The target is the Gll4341 protein from Gloeobacterales.

Target sequence: MNRKRLSHLHKQLQKLAAYGPDWDGYGAAPVSGLALAAAEQFLQSEWLDGIASVYRPAIEPLHSGGLRIDWATTDPEAEDDAYVEVTIDAQGQIHWLAVLGEDTLQLDATVEEAAVRTAETLKT

Starting binder sequence: MSEKERELRRRLRDLEEAVVRYRNNGDEDDDEVIEAAEELAEFVDSELPDDPELLQKVLRLQEILFDEDRGQTEVIRQFVKLRFQIRFRLNR

This is the structural model for those sequences.
Amino acid sequence: MNRKRLSHLHKQLQKLAAYGPDWDGYGAAPVSGLALAAAEQFLQSEWLDGIASVYRPAIEPLHSGGLRIDWATTDPEAEDDAYVEVTIDAQGQIHWLAVLGEDTLQLDATVEEAAVRTAETLKT
Amino acid sequence: MSEKERELRRRLRDLEEAVVRYRNNGDEDDDEVIEAAEELAEFVDSELPDDPELLQKVLRLQEILFDEDRGQTEVIRQFVKLRFQIRFRLNR
Repeated sequence: MNRKRLSHLHKQLQKLAAYGPDWDGYGAAPVSGLALAAAEQFLQSEWLDGIASVYRPAIEPLHSGGLRIDWATTDPEAEDDAYVEVTIDAQGQIHWLAVLGEDTLQLDATVEEAAVRTAETLKT
Repeated sequence: MSEKERELRRRLRDLEEAVVRYRNNGDEDDDEVIEAAEELAEFVDSELPDDPELLQKVLRLQEILFDEDRGQTEVIRQFVKLRFQIRFRLNR
């Protein structure tokens, strides 16, 4: 993943830190400090540099005080491309999910495991 | 911020929560996903008539849900594609 996309994710993460209670109009919790800290640590991993440019990153807050970082292809004609999401709950716990071919892969992960697996899935 | 955008966000969340439970319980327990997808389709059809492409994406997920040969991964993939389309519209 190029450094400009990574810098954009860091800026979006800082914006999430400013979200107050009820940011979605349905009683959402603010994004927790633990989730923000885990996301910041994850985004600092050098493993993410290996993510192929065809996969576009996005970040968004979750209703329960967590956040999600995900990658999907920007090619509208791709039907079986890899997809990865890293979900960080309000306690800073990380769930890693990938869709790859006909398989869904999941694990509860450390920051390092999530970064390594994301890079391995989305290389080339 | 509009009432329609908030309702779209709520229905997407309901669908996502159903997909997470379906993902964790295997593909034999898809009733909640079917119900949430139907409610989203009805909302998009009635309240967002200027966006036929979004309706087509919801209908695509419904088609996969009723495909007897489908696997769990196909449902998750189509949900992810739909979520990206909704998120793009909500983030402008």

All structures and effects on binding here are a model's predictions, not measurements.

## Position 23

Does R23N disrupt the binder's association with the target? Yes, it is predicted to do so severely. On the binder's first helix, Arg23 lies against target Leu97 and Gln106 and hydrogen-bonds to the latter. Asparagine only grazes Gln106, probably because it is too short to reach this strand surface.

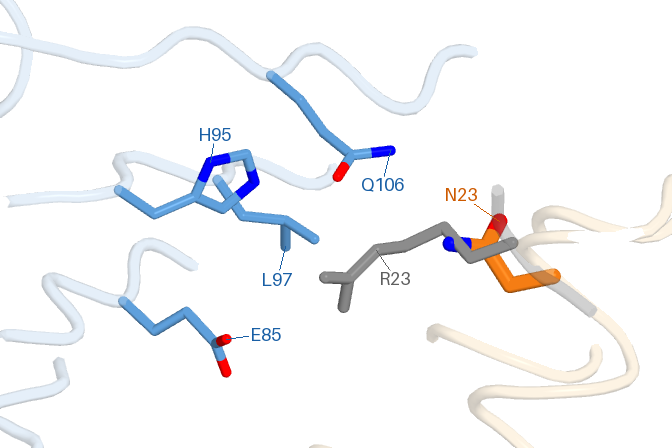
R23N near target Leu97 and Gln106, with the old side chain gray, the new one orange and target residues blue. In every panel, a dashed line is a polar contact in that particular model; the text follows the consensus of the predictions, so the two can differ.

## Position 77

Is it true that R77H binds about as well as the baseline? No, predicted binding is far weaker. Arg77, on the binder's fourth helix, rests against target Asp80 and Val99 and hydrogen-bonds to the Gly101 backbone. Histidine contacts Glu102 and Thr104 instead. The binder shifts, losing hydrogen bonds to target Tyr26 and His63, which suggests that arginine's reach helps position it.

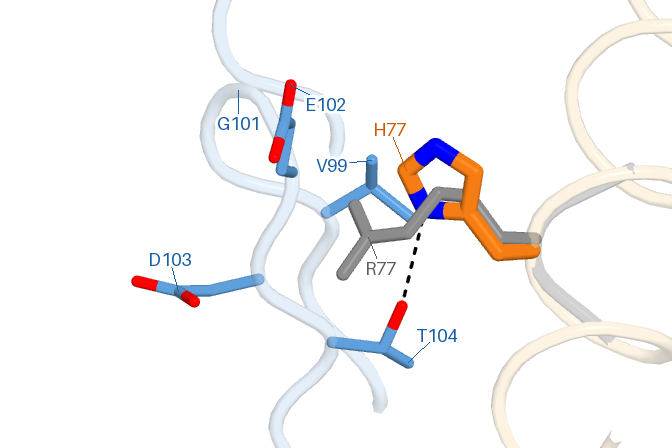
R77H near target Val99, Gly101, Glu102 and Thr104, with the old binder laid onto the new pose.

## Positions 6, 76 and 83

Is R6S+I76A+R83P predicted to strengthen or weaken binding? To weaken it greatly. Binder Arg6 loses target Gly25 and Tyr26, Ile76 loses Thr104, and Arg83 gives up a salt bridge to Glu85 and a hydrogen bond to target Tyr83. None of the replacements keeps a steady contact, and the binder shifts. Proline may also distort the fourth helix, but no single change can be blamed.

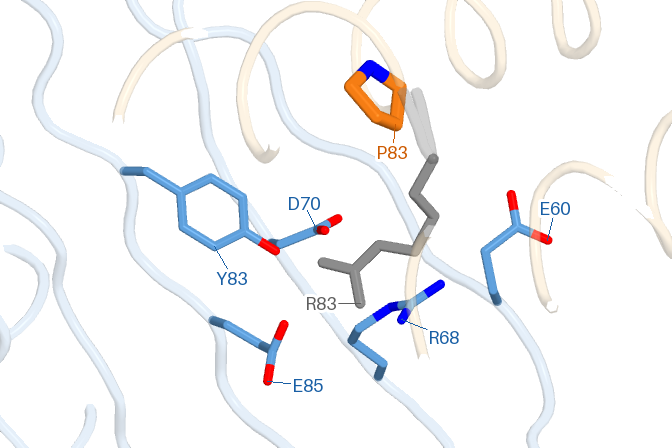
R83P near target Arg68, Tyr83 and Glu85.

## Positions 13 and 83

Does R13T+R83L disrupt association? Yes, the model predicts a large loss. Binder Arg13 lies against target His63 and hydrogen-bonds to it, while threonine has no lasting contact. Leu83 cannot supply arginine's bonds to target Tyr83 and Glu85, and the binder moves. Either loss could matter.

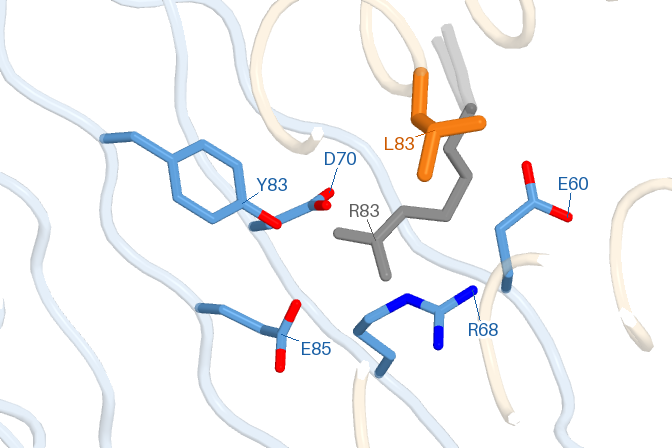
R83L near target Arg68, Tyr83 and Glu85.

## Positions 6 and 53

Do R6K+E53R and the baseline bind about equally? No, the variant is predicted to bind better and becomes the baseline. Binder Lys6 keeps arginine's contact with target Gly25 but not Tyr26. Position 53, on the third helix, has no steady target contact before or after. The contacts do not explain the gain, though a more positive binder might suit this acidic target.

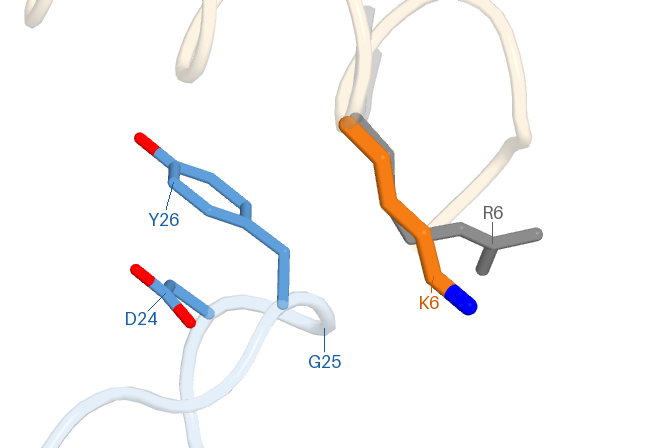
R6K near target Asp24, Gly25 and Tyr26.

## Position 17

Should E17K strengthen or weaken binding? It is predicted to weaken it. Neither side chain at this first-helix position holds a target contact. Elsewhere, binder Lys6 trades its contact with target Gly25 for a backbone hydrogen bond to Tyr26. The cause is unclear, but added positive charge evidently does not help everywhere.

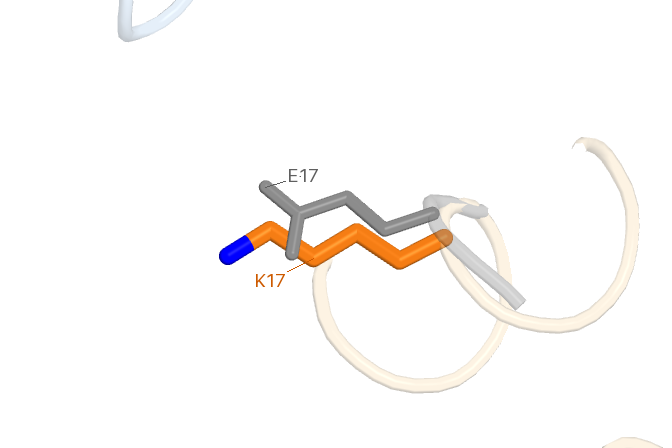
E17K, with no target residue close enough to draw.

## Position 23 again

Does R23W disrupt association? Yes, predicted binding falls sharply. Tryptophan covers target Leu97, Thr104 and Gln106 but lacks arginine's hydrogen bond to Gln106, and binder Thr73 loses its bond to the Thr104 backbone. Since asparagine also fares badly, the site seems to prefer a long, flexible side chain with a polar tip.

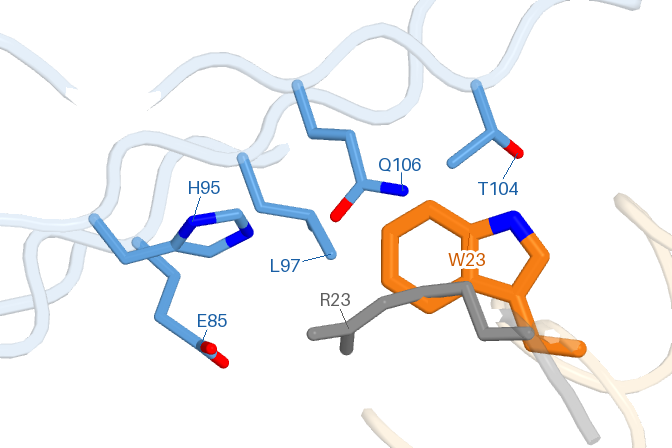
R23W near target Leu97, Thr104 and Gln106.

## Position 10

Is R10H about level with the baseline? No, it is predicted to bind better, and it is carried forward. Both arginine and histidine at this first-helix position lie against target Tyr26. The compact histidine ring may fit the aromatic ring better, although the contact partner is unchanged.

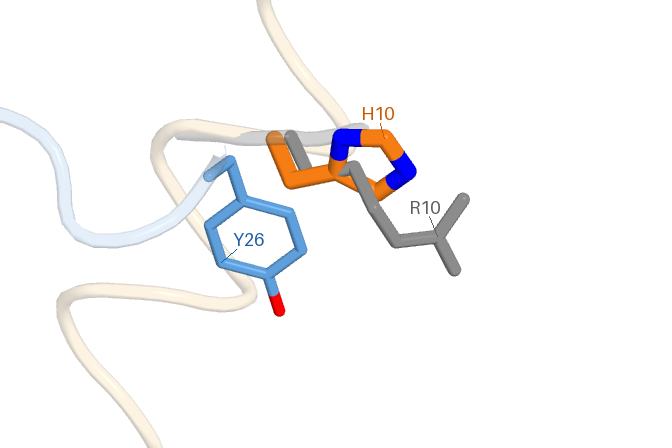
R10H beside target Tyr26.

## Position 16

Does E16D strengthen or weaken binding? Neither, as predicted binding stays about the same, so Glu16 remains. Both acids form a salt bridge from the binder's first helix to target Arg68. The shorter side chain apparently still places its charge close enough.

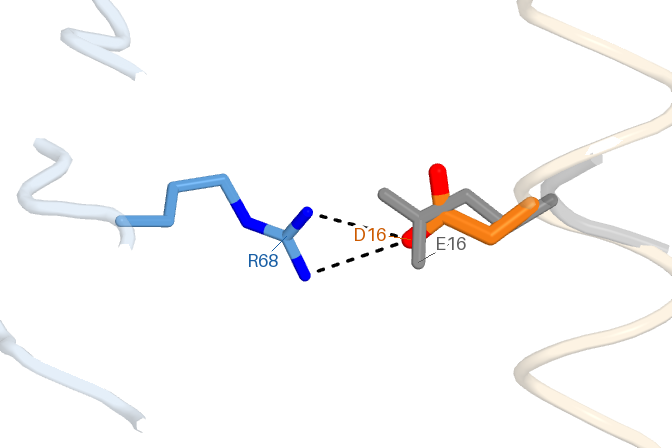
E16D beside target Arg68.

## Position 57

Does K57N disrupt association? Yes, binding is expected to weaken. Lys57, on the binder's third helix, forms a salt bridge with target Glu77. Shorter and uncharged, asparagine makes no steady contact, and the lost charge pair probably explains the decline.

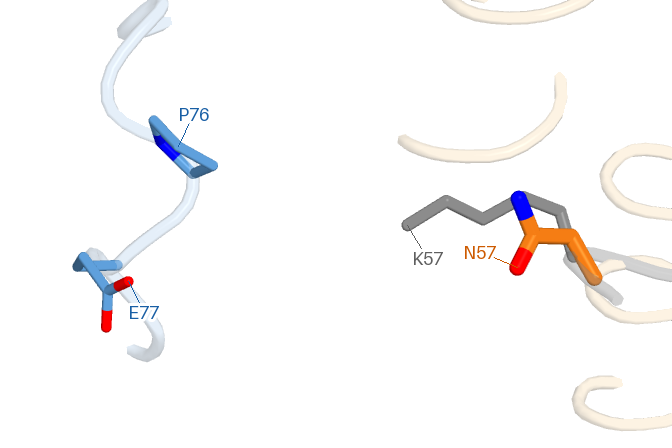
K57N near target Pro76 and Glu77.

## Positions 7, 12 and 87

Does E7K+L12A+R87Y bind about as well as the baseline? No, it is predicted to bind better and becomes the new baseline. Binder position 7 only brushes target Tyr26 either way, and position 12 has no steady target contact.

On the fourth helix, Arg87 forms salt bridges with target Glu60 and Asp70 but sits near the like-charged Arg68. Tyrosine instead lies against Ala58 and Glu60. Binder Arg9 now pairs with Glu60 and contacts target Trp23, while Lys6 meets Asp24. Relieving repulsion while keeping Glu60 paired may help, though the three changes cannot be separated.

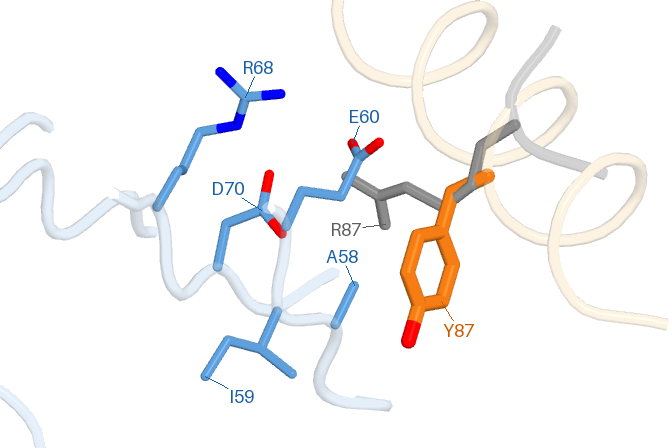
R87Y near target Ala58, Glu60, Arg68 and Asp70.

## Positions 34, 38 and 43

Is I34V+E38D+F43Y expected to strengthen or weaken binding? Neither, and the baseline stays. All three are conservative changes on the binder's second helix, without steady target contacts before or after.

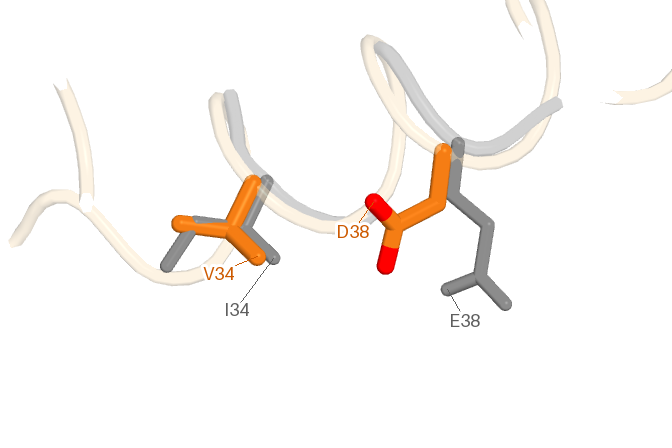
I34V+E38D, with no target residue close enough to draw.

## Position 31

Does D31T disrupt association? No, predicted binding is essentially unaffected, and the change is not kept. It removes a negative charge from the binder's second helix, where neither residue engages the target.

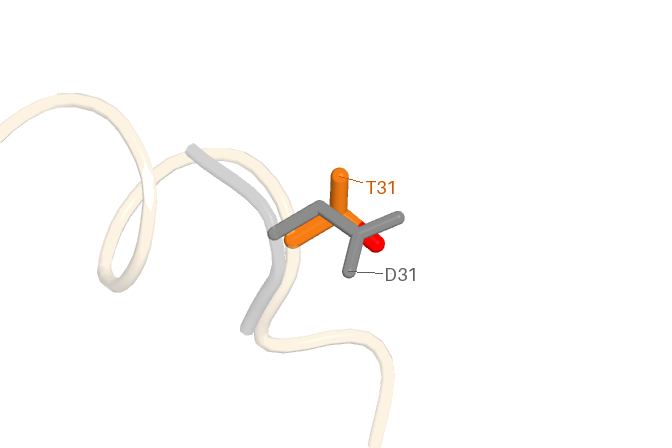
D31T, with no target residue close enough to draw.

## Positions 9, 17 and 83

Are R9L+E17K+R83K and the baseline roughly equal? No, the variant is predicted to bind far worse. Binder Leu9 loses arginine's salt bridge to target Glu60 and hardly reaches Trp23. Binder Arg13 leaves His63 and pairs with Glu60. Lys83 keeps the bonds to target Asp70, Glu85 and Tyr83 but no longer rests against Arg68. Lys17 has no steady contact, yet was unfavorable alone. The disturbance around Glu60 may contribute, but the blame cannot be divided.

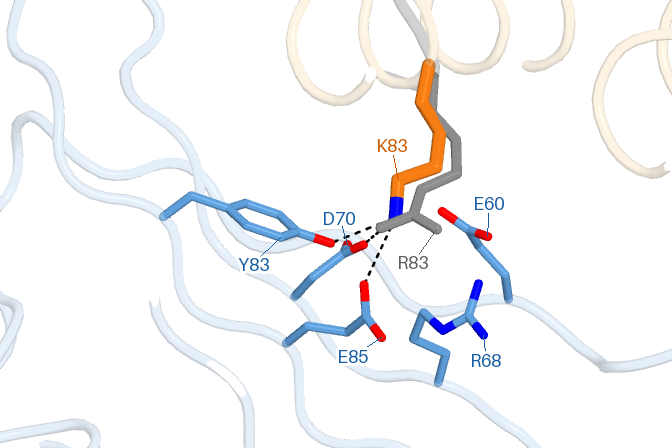
R83K near target Arg68, Asp70, Tyr83 and Glu85.

## Position 89

Will R89H strengthen or weaken binding? Neither, according to the prediction, so Arg89 stays. Although it lies on the binder's fourth helix, which supplies much of the interface, neither side chain holds a target contact here.

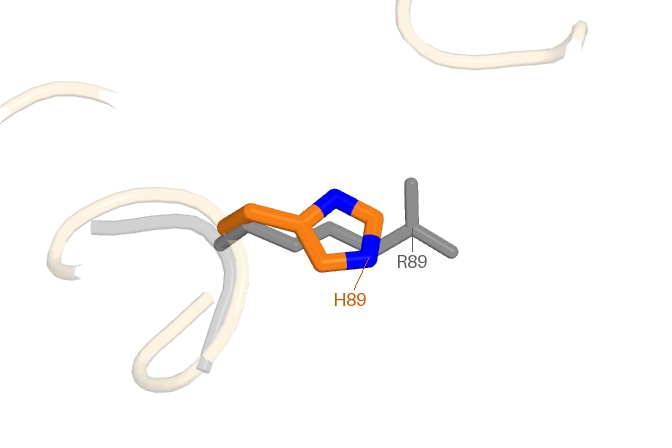
R89H, with no target residue close enough to draw.

## Position 7

Does K7Q disrupt association? No, computed binding is about the same, and Lys7 is retained. Both side chains only skim target Tyr26, so positive charge seems unnecessary here. A salt bridge from binder Lys81 to target Asp81 disappears without evident cost.

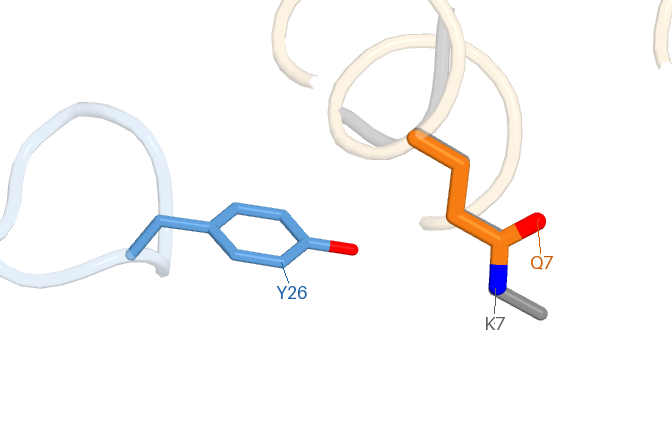
K7Q beside target Tyr26.

## What the target wants

The best design carries R6K+E7K+R10H+L12A+E53R+R87Y. It is predicted to bind far better than the start, with a confidently modelled interface.

Final binder sequence: MSEKEKKLRHRARDLEEAVVRYRNNGDEDDDEVIEAAEELAEFVDSELPDDPRLLQKVLRLQEILFDEDRGQTEVIRQFVKLRFQIYFRLNR

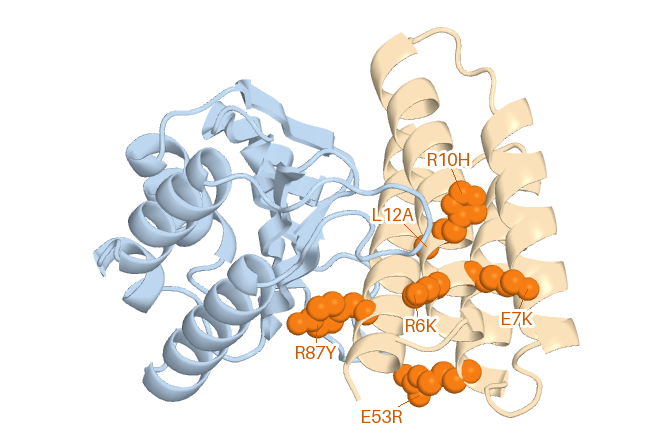
The final complex, with the target pale blue, the binder pale orange and side chains that differ from the start as orange spheres.

The predictions favor an interface carried by the binder's first and fourth helices. The clearest preferences are Arg23 against target Leu97 and Gln106, and Arg77 against Val99 and the Gly101 backbone. Histidine at binder position 10 suits target Tyr26, Lys57 suits Glu77, and either acid at 16 serves Arg68.

Binder Arg9, Arg13 and Arg83 look worth keeping for target Glu60, His63 and the Asp70, Tyr83 and Glu85 cluster respectively, though they were changed only in combinations. Tyr87, also tested only in combination, joins Phe84 and Phe88 in an aromatic patch on the target's strands around Ala58. Binder Thr73 and Ile76 meet target Thr104 but were never changed alone.

The predictions argue against shortening binder Arg23 or Arg77, placing tryptophan at 23 or lysine at 17, and removing several polar contacts at once. The changes tried on the second helix and at position 89 make little predicted difference.